The target was a DUF1972 domain-containing protein from Bacilli.

Target sequence: MNNVFIIGCKGIPANYGGFETFTDNLITRRKSSSIQYYVTCMSNDKKKQEEFNYNGSLCKNIFVPSIGPAKAILYDTKSLKWALEMIDKKSLQHGYVYILGCTIGPLINLFKEKFKNRGFKVLLNPDGHEWKRDKWSYPVKVYLKLSEKSMVKSADVTICDSLSIKAYIENDYSKFNPKTTYIAYGSDIVDPKLNSKSKRVKEYLDICQLVWLTKNTSYENV

Starting minibinder: MSKKELLKEIKYNFYGYLDRHPEIKEKFKKFLKDNGFPENLSINVLKLLFLAFMIFEGYFDDD

Here is the predicted structure of the unmutated complex.
Amino acid sequence: MNNVFIIGCKGIPANYGGFETFTDNLITRRKSSSIQYYVTCMSNDKKKQEEFNYNGSLCKNIFVPSIGPAKAILYDTKSLKWALEMIDKKSLQHGYVYILGCTIGPLINLFKEKFKNRGFKVLLNPDGHEWKRDKWSYPVKVYLKLSEKSMVKSADVTICDSLSIKAYIENDYSKFNPKTTYIAYGSDIVDPKLNSKSKRVKEYLDICQLVWLTKNTSYENV
Amino acid sequence: MSKKELLKEIKYNFYGYLDRHPEIKEKFKKFLKDNGFPENLSINVLKLLFLAFMIFEGYFDDD
Repeated sequence: MNNVFIIGCKGIPANYGGFETFTDNLITRRKSSSIQYYVTCMSNDKKKQEEFNYNGSLCKNIFVPSIGPAKAILYDTKSLKWALEMIDKKSLQHGYVYILGCTIGPLINLFKEKFKNRGFKVLLNPDGHEWKRDKWSYPVKVYLKLSEKSMVKSADVTICDSLSIKAYIENDYSKFNPKTTYIAYGSDIVDPKLNSKSKRVKEYLDICQLVWLTKNTSYENV
Repeated sequence: MSKKELLKEIKYNFYGYLDRHPEIKEKFKKFLKDNGFPENLSINVLKLLFLAFMIFEGYFDDD
């Protein structure tokens, strides 16, 4: 059983932006019964903190009070803590934590060590800033840039949903030599490299194939 | 101290709060160093990093 935690979408069924639509399609259209999805949903109601099933995925309502600009940081932090609790409670042996967006970069090293110790790898979708540069005050822009840097440095694989984002990550963060791949929403995967025999490249290809299979289980039906 | 009072301290009296809580200040300085963040960032960026640090440490837990 491969276990995949999806962190950073606001909720399912999809009623919001691209992360929610992506997550809903991934879960609803999966073809593999060997993958268990775990998804957090944001709740602004203290009484709505229950776990529930959605199309075979285990979902958790995460209560987040209104705390101003740190709301997303609190949500993602509580979601990642829940993922660790669930891994321990269910004695999960290996899997993936798929983080959508870059809001928790200052904390990512702390979390990555905890997930690594449990046999979990960290996957990043860096494209998911719903807010544009012009939406944010200058301090928030600085925070988000620092956060993105930390996320890309720490992620085991950065999964880009456009070729322009992939090029950006590779160019701006080249000194980290990030492992990147391109997986378009609802399109065929174009994977670059299968001829390396090094352990590191083989591990990278295995992660990408697993993520591709989990993401593209619905391709064949569209 | 309530979560509302903590947020107010961070927003309006950030350096005063750190000076009155030297253990938290030293842990925050270590957090910045360990994660590669300079200490000479603007106060508003440091407040956001401090909020992230305090959230991780459990100061905003429901318990």

All structures and binding outcomes described here were computed, and none was measured in an experiment.

## Variant 1: F31I/D61Q

In the starting design, which served as the first reference, Phe31 of the binder's third helix lay against the target's Pro106, Leu107 and Leu110. Asp61, in the binder's tail, grazed target Lys81. F31I/D61Q was predicted to diminish binding greatly. The variant could not be placed reliably on the target. Isoleucine is shorter than phenylalanine and branches close to the backbone, which may have spoiled the fit, but the loss of a negative charge near Lys81 could also have contributed.

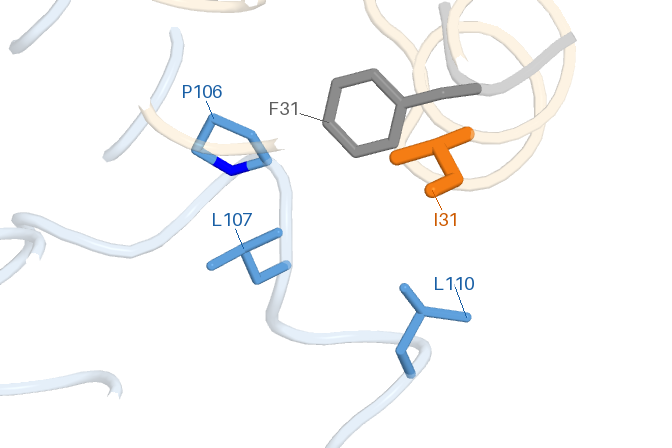
F31I beside target Pro106, Leu107 and Leu110, with the old side chain in gray, the new one in orange and target residues in blue. The close-ups each come from a single predicted structure, whose polar contacts are dashed; the text counts only contacts that most of the models share.

## Variant 2: N44P/L51E

Both mutations fell in the binder's fourth helix, where Asn44 touched target Pro139 and Leu51 touched target Ala70. The variant came out behind in the prediction. Each new residue kept its partner, but the contacts of other binder residues changed: Ala52 traded Ile73 and Leu107 for Pro106, and Phe56 lost its backbone hydrogen bond to Lys81. Proline may have altered how the helix sat, and a carboxylate is a poor match for the methyl group of Ala70.

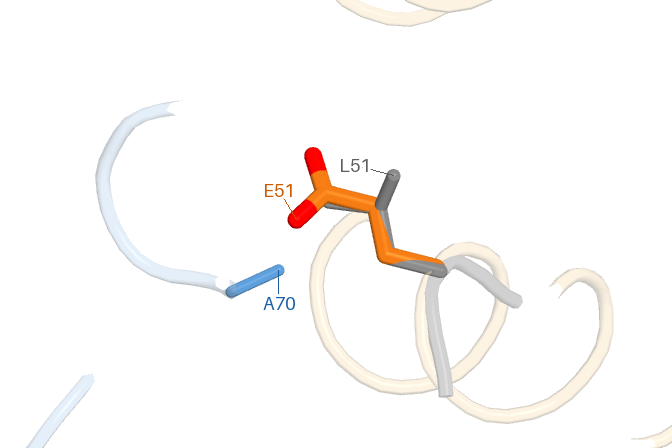
L51E next to target Ala70.

## Variant 3: F31Y/N35W

This pair changed Phe31, on the target's Pro106, Leu107 and Leu110, and the binder's Asn35, which hydrogen-bonded to target Asn109. Predicted binding was far weaker, and no dependable bound arrangement emerged. Tyrosine brought a hydroxyl toward a nonpolar patch, while tryptophan replaced a compact amide with a bulky double ring. Crowding was a plausible cause, although neither mutation was tested separately.

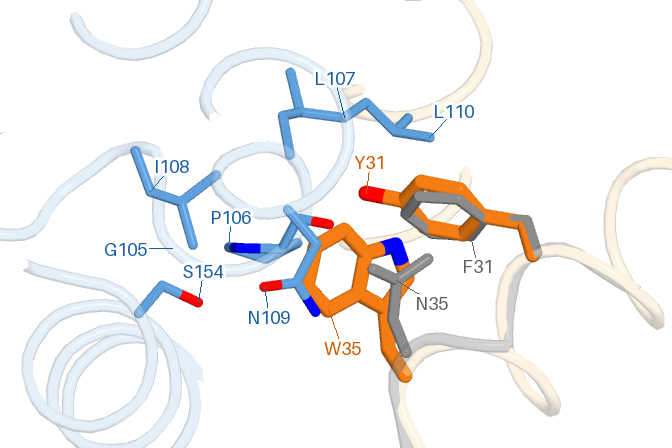
N35W and F31Y laid onto the earlier design's pose, with target Gly105 through Leu110 and Ser154.

## Variant 4: V45I/L51I

Two aliphatic residues of the fourth helix became isoleucine: Val45, which contacted target Pro139 and Val142, and Leu51, which contacted target Ala70. The variant was predicted to bind more weakly than the reference. Ile45 found no additional partner, Ile51 only brushed Ala70, and the neighboring Ala52 lost touch with target Ile73. Moving the branch point at position 51 may have loosened the fit despite preserving hydrophobicity.

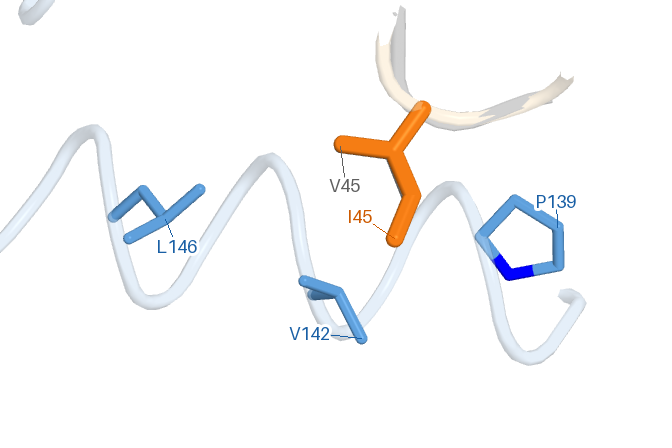
V45I with target Pro139, Val142 and Leu146.

## Variant 5: F53Y/I55L

The binder's Phe53 made only marginal contact with target Leu107, whereas Ile55 rested on the target's Ile73, Leu74 and Thr77. F53Y/I55L was predicted to be severely damaging. Tyr53 remained marginal, and Leu55 kept the same partners while adding a backbone hydrogen bond to Lys81. Binder Ala52 again lost Ile73, but these small changes did not explain so large a decline.

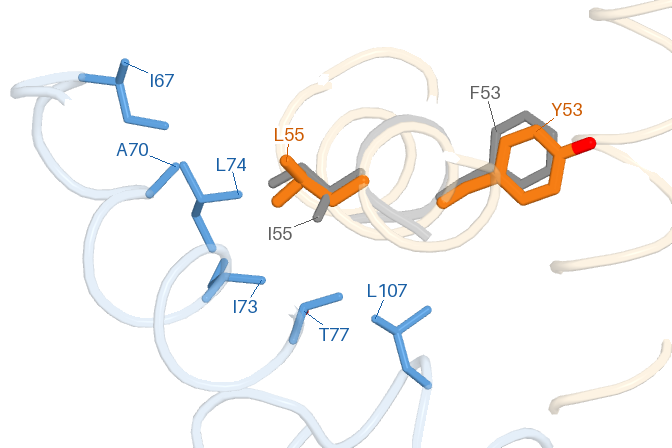
I55L and F53Y with target Ile67, Ala70, Ile73, Leu74, Thr77 and Leu107.

## Variant 6: L48V

Leu48, in the fourth helix, reached across the target's Pro69, Pro139, Val140 and Tyr143. Shortening it to valine was predicted to diminish binding sharply. Val48 retained only Tyr143. The effects spread, as binder Asn35 and Phe56 lost their hydrogen bonds and Ala52 left Leu107. This single mutation suggested that, with the rest of the interface unchanged, position 48 needed enough length to cover its hydrophobic site.

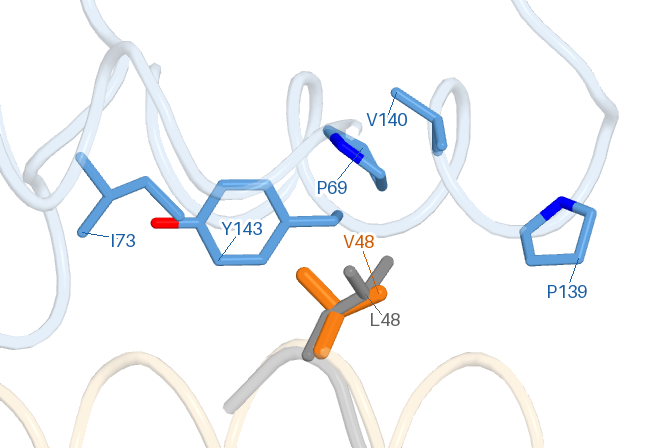
L48V among target Pro69, Ile73, Pro139, Val140 and Tyr143.

## Variant 7: A52Y/D61Q

The methyl group of binder Ala52 sat against target Ile73 and Leu107, and Asp61 lay at the fringe, near target Lys81. The variant fell far behind in the prediction, with no credible placement on the target. An aromatic ring probably could not fit where the helix approached so closely. However, D61Q had also been present in variant 1, so its share of the damage remained unknown.

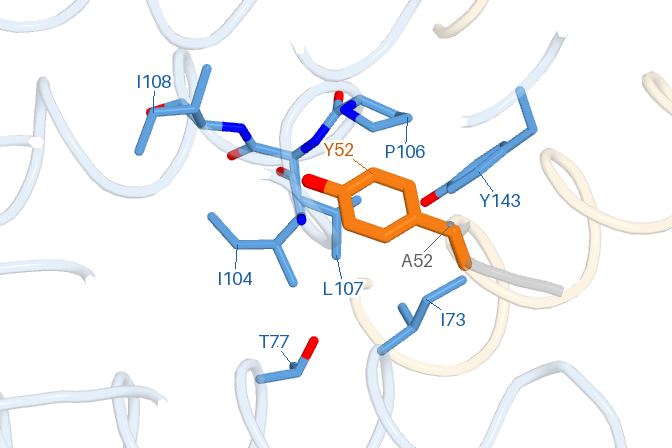
A52Y laid onto the earlier design's pose, surrounded by target residues including Ile73, Pro106, Leu107 and Tyr143.

## Variant 8: N35G/A52L

Here the binder's Asn35, hydrogen-bonded to target Asn109, became glycine, and Ala52, beside target Ile73 and Leu107, became leucine. A large loss of binding was predicted, and the position of the binder was uncertain. Glycine removed the amide and may have destabilized the third helix. Leucine suited the nonpolar surroundings of position 52 chemically but, like tyrosine, may have been too large.

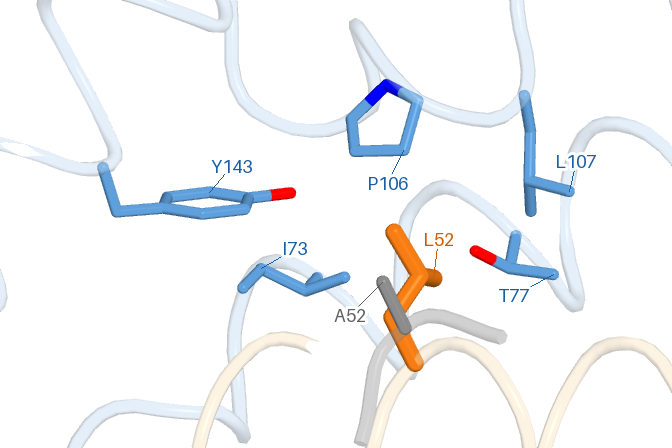
A52L with target Ile73, Thr77, Pro106, Leu107 and Tyr143.

## Variant 9: V45D/D62V

Binder Val45 touched target Pro139 and Val142, while Asp62 in the tail formed a salt bridge with target Lys78. Exchanging their residue types was predicted to be highly damaging. No well-defined complex was obtained. Both mutations opposed the local chemistry: aspartate put a charge against nonpolar side chains, and valine could not pair with lysine. Either might have accounted for the result.

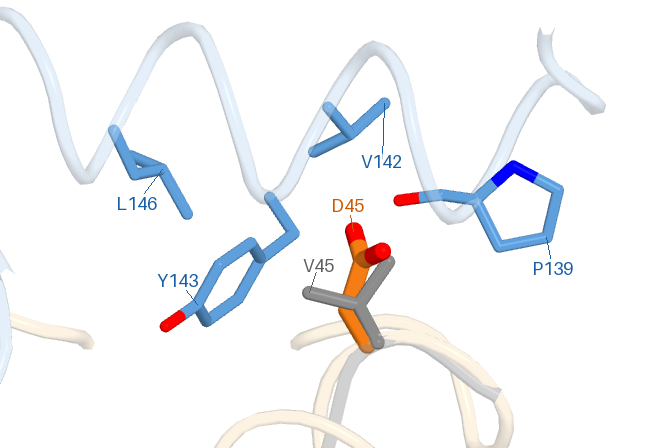
V45D laid onto the earlier design's pose, near target Pro139, Val142, Tyr143 and Leu146.

## Variant 10: L48A/I55F

This variant shrank Leu48, which spanned target Pro69, Pro139, Val140 and Tyr143, and enlarged Ile55, which lay on target Ile73, Leu74 and Thr77. The pair was predicted to be tolerated, with essentially no change, and the reference stayed. Ala48 kept only Tyr143, as valine had. Phe55, however, held the old partners, extended to Ile67 and Ala70, and made a backbone hydrogen bond to Lys81, while binder Leu51 lost Ala70 and Ala52 lost Ile73. The broader coverage at position 55 may have offset the loss at 48.

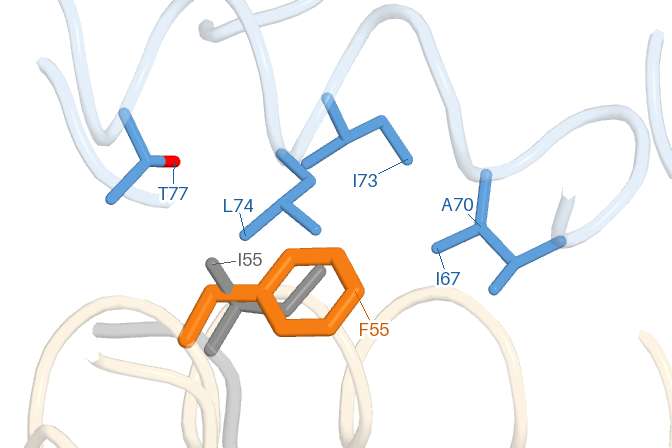
I55F against target Ile67, Ala70, Ile73, Leu74 and Thr77.

## Variant 11: L48I/A52D

Leu48, on target Pro69, Pro139, Val140 and Tyr143, was mutated together with Ala52, one helical turn away on target Ile73 and Leu107. The variant came out ahead in the prediction and became the reference. Ile48 contacted Val140 and Tyr143. Asp52 kept alanine's partners, added Pro106, and both touched and hydrogen-bonded to Tyr143, although the salt bridge from binder Asp62 to Lys78 disappeared. The hydrogen bond may have helped accommodate a carboxylate in nonpolar surroundings, but the gain could not be assigned to either mutation.

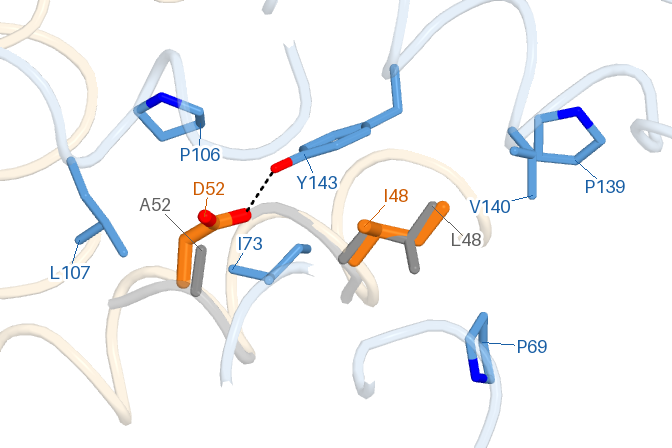
A52D and L48I with target residues including Ile73, Pro106, Leu107, Val140 and Tyr143.

## Variant 12: F31L/F37Y

In the new reference, Phe31 contacted target Pro106 and Leu107. Phe37, in the loop after the binder's third helix, contacted target Gly105, Pro106, Leu146 and Ser150. F31L/F37Y was predicted to boost binding, and both mutations were carried forward. Leu31 touched the target only lightly. Tyr37 kept its ring on Pro106 and Leu146 and formed hydrogen bonds to Ser150 and the Leu146 backbone. Binder Asn35 now also lay against Pro106, bonding to its backbone and to Ser150. This polar network was a likely source of the gain, though the smaller residue at 31 may have helped it form.

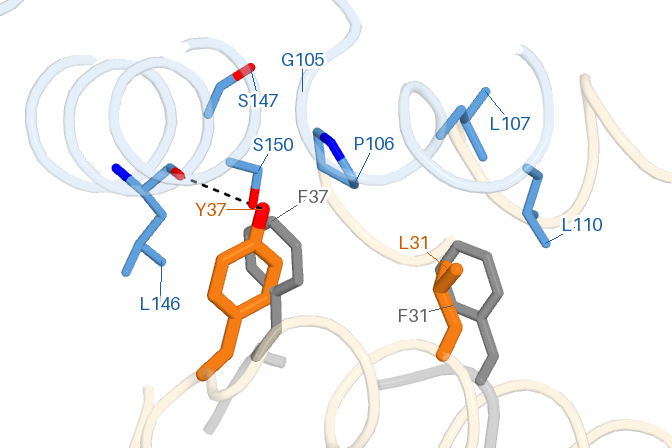
F37Y and F31L with target residues including Pro106, Leu107, Leu110, Leu146 and Ser150.

## Variant 13: D52A

Binder Asp52, which touched target Ile73, Pro106, Leu107 and Tyr143 and hydrogen-bonded to the last of these, was returned to alanine. The reversion was predicted to be advantageous and gave the next reference. Ala52 touched only Ile73, while binder Ile48 gained contact with Pro139. The aspartate's hydrogen bond apparently had not repaid the cost of removing a charge from water. In hindsight, L48I was the likelier source of the gain in variant 11.

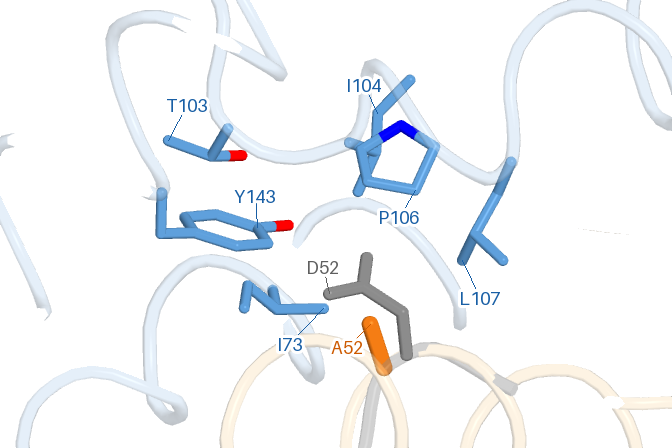
D52A with target Ile73, Thr103, Ile104, Pro106, Leu107 and Tyr143.

## Variant 14: I55V/G58D

Ile55 still rested on target Ile73, Leu74 and Thr77, and Gly58, just beyond the fourth helix, skimmed target Lys81. The variant was predicted to bind much more weakly. Val55 kept the same partners, and Asp58 formed a salt bridge with Lys81, but binder Asp62 lost its bridge to Lys78. Valine may have filled the site less completely, or the tail may have needed glycine's flexibility. The contacts alone did not account for the size of the drop.

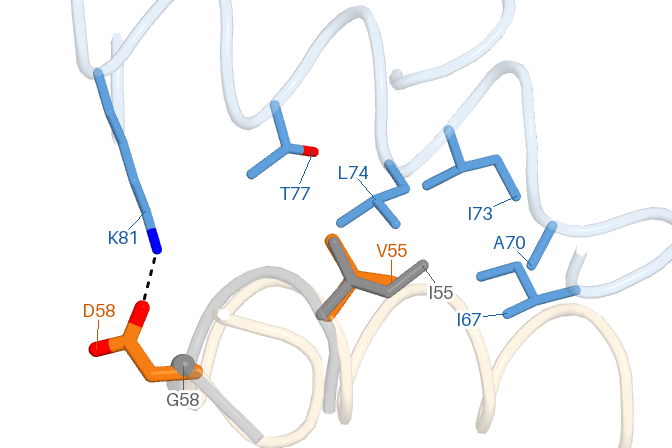
I55V and G58D with target Ile67, Ala70, Ile73, Leu74, Thr77 and Lys81.

## Variant 15: L31P

Leu31, in the binder's third helix, made only glancing contact with target Pro106, Leu107 and Leu110. Proline here was predicted to diminish binding greatly. The binder shifted on the target, leaving Pro31 in faint contact with Pro106 alone. Binder Leu32 moved onto Pro106 and Tyr37 gained Tyr143 and Ser147, but Asn35 lost its interactions with Pro106 and Ser150. Proline probably distorted the helix that positioned Asn35, so even a lightly contacting residue could matter through its backbone.

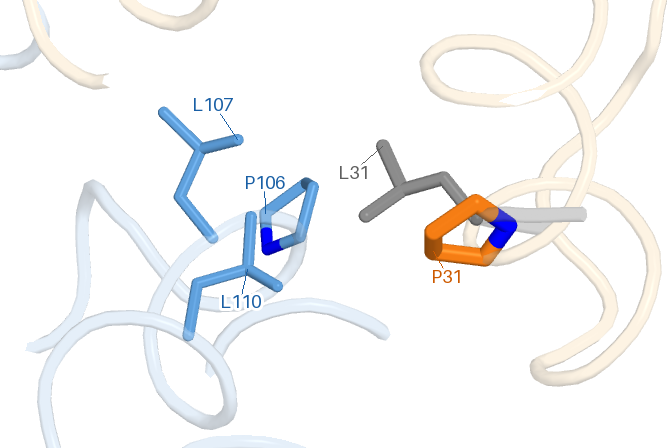
L31P beside target Pro106, Leu107 and Leu110.

## Variant 16: Y37R/F60L

Binder Tyr37 lay on target Pro106 and Leu146, with hydrogen bonds to Ser150 and the Leu146 backbone, while Phe60 in the tail grazed target Leu74. The prediction put this variant far behind the reference. Neither new residue kept a stable contact, and the binder moved: its Leu41 lost Leu146, and its Asn44 and Val45 lost Pro139. A flexible, charged arginine probably could not replace a ring that combined nonpolar contact with a well-placed hydroxyl, although F60L may have contributed.

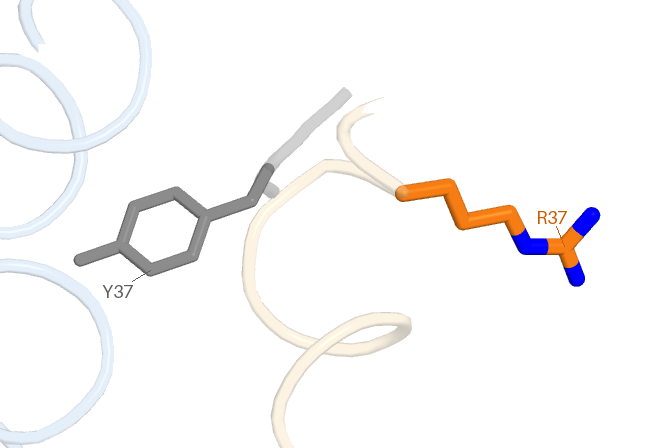
Y37R, with the old binder laid onto the new pose and no target residue close enough to be drawn.

## The resulting design

Variant 13 was the best overall. It differed from the start by F31L/F37Y/L48I, had a confidently modelled interface, and was predicted to bind much more tightly.

Final sequence: MSKKELLKEIKYNFYGYLDRHPEIKEKFKKLLKDNGYPENLSINVLKILFLAFMIFEGYFDDD

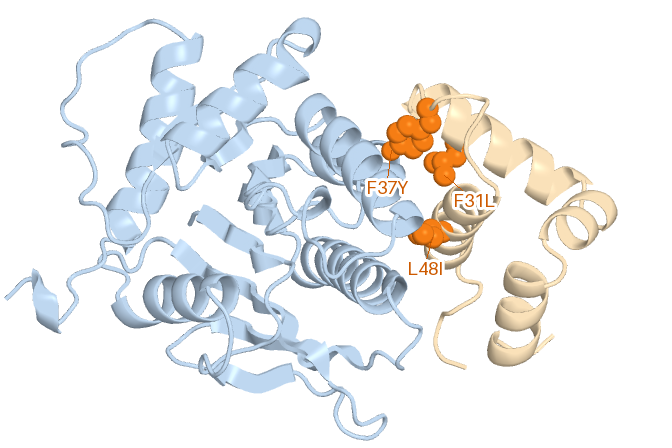
The whole final complex, with the target in pale blue, the binder in pale orange and the side chains that differ from the start as orange spheres.

The predictions favored a largely hydrophobic fourth helix fitted closely to the target. Binder Val45 covered Pro139 and Val142, Ile48 covered Pro139, Val140 and Tyr143, and Leu49 met Pro106 and Tyr143. Further along, Leu51 met Ala70, Ile55 lay on Ile73, Leu74 and Thr77, and Phe56 lay on Leu107, Leu110 and Phe111. Position 48 was best served by a residue as long as leucine or isoleucine, unless perhaps offset by a larger one at 55. Position 52 did best with alanine, even over a hydrogen-bonding aspartate.

Polar groups were favored at the margins. Binder Asn35 and Tyr37 hydrogen-bonded to target Ser150 and nearby backbone, supported by a helix-compatible leucine at 31, while Asp61 and Asp62 paired with target Lys81 and Lys78. The predictions argued most directly against proline at 31, valine at 48 and aspartate at 52. With less certainty, because the mutations came in pairs, they also disfavored bulk at 52, charge at 45 or 51, and replacement of Asn35 or the aromatic ring at 37.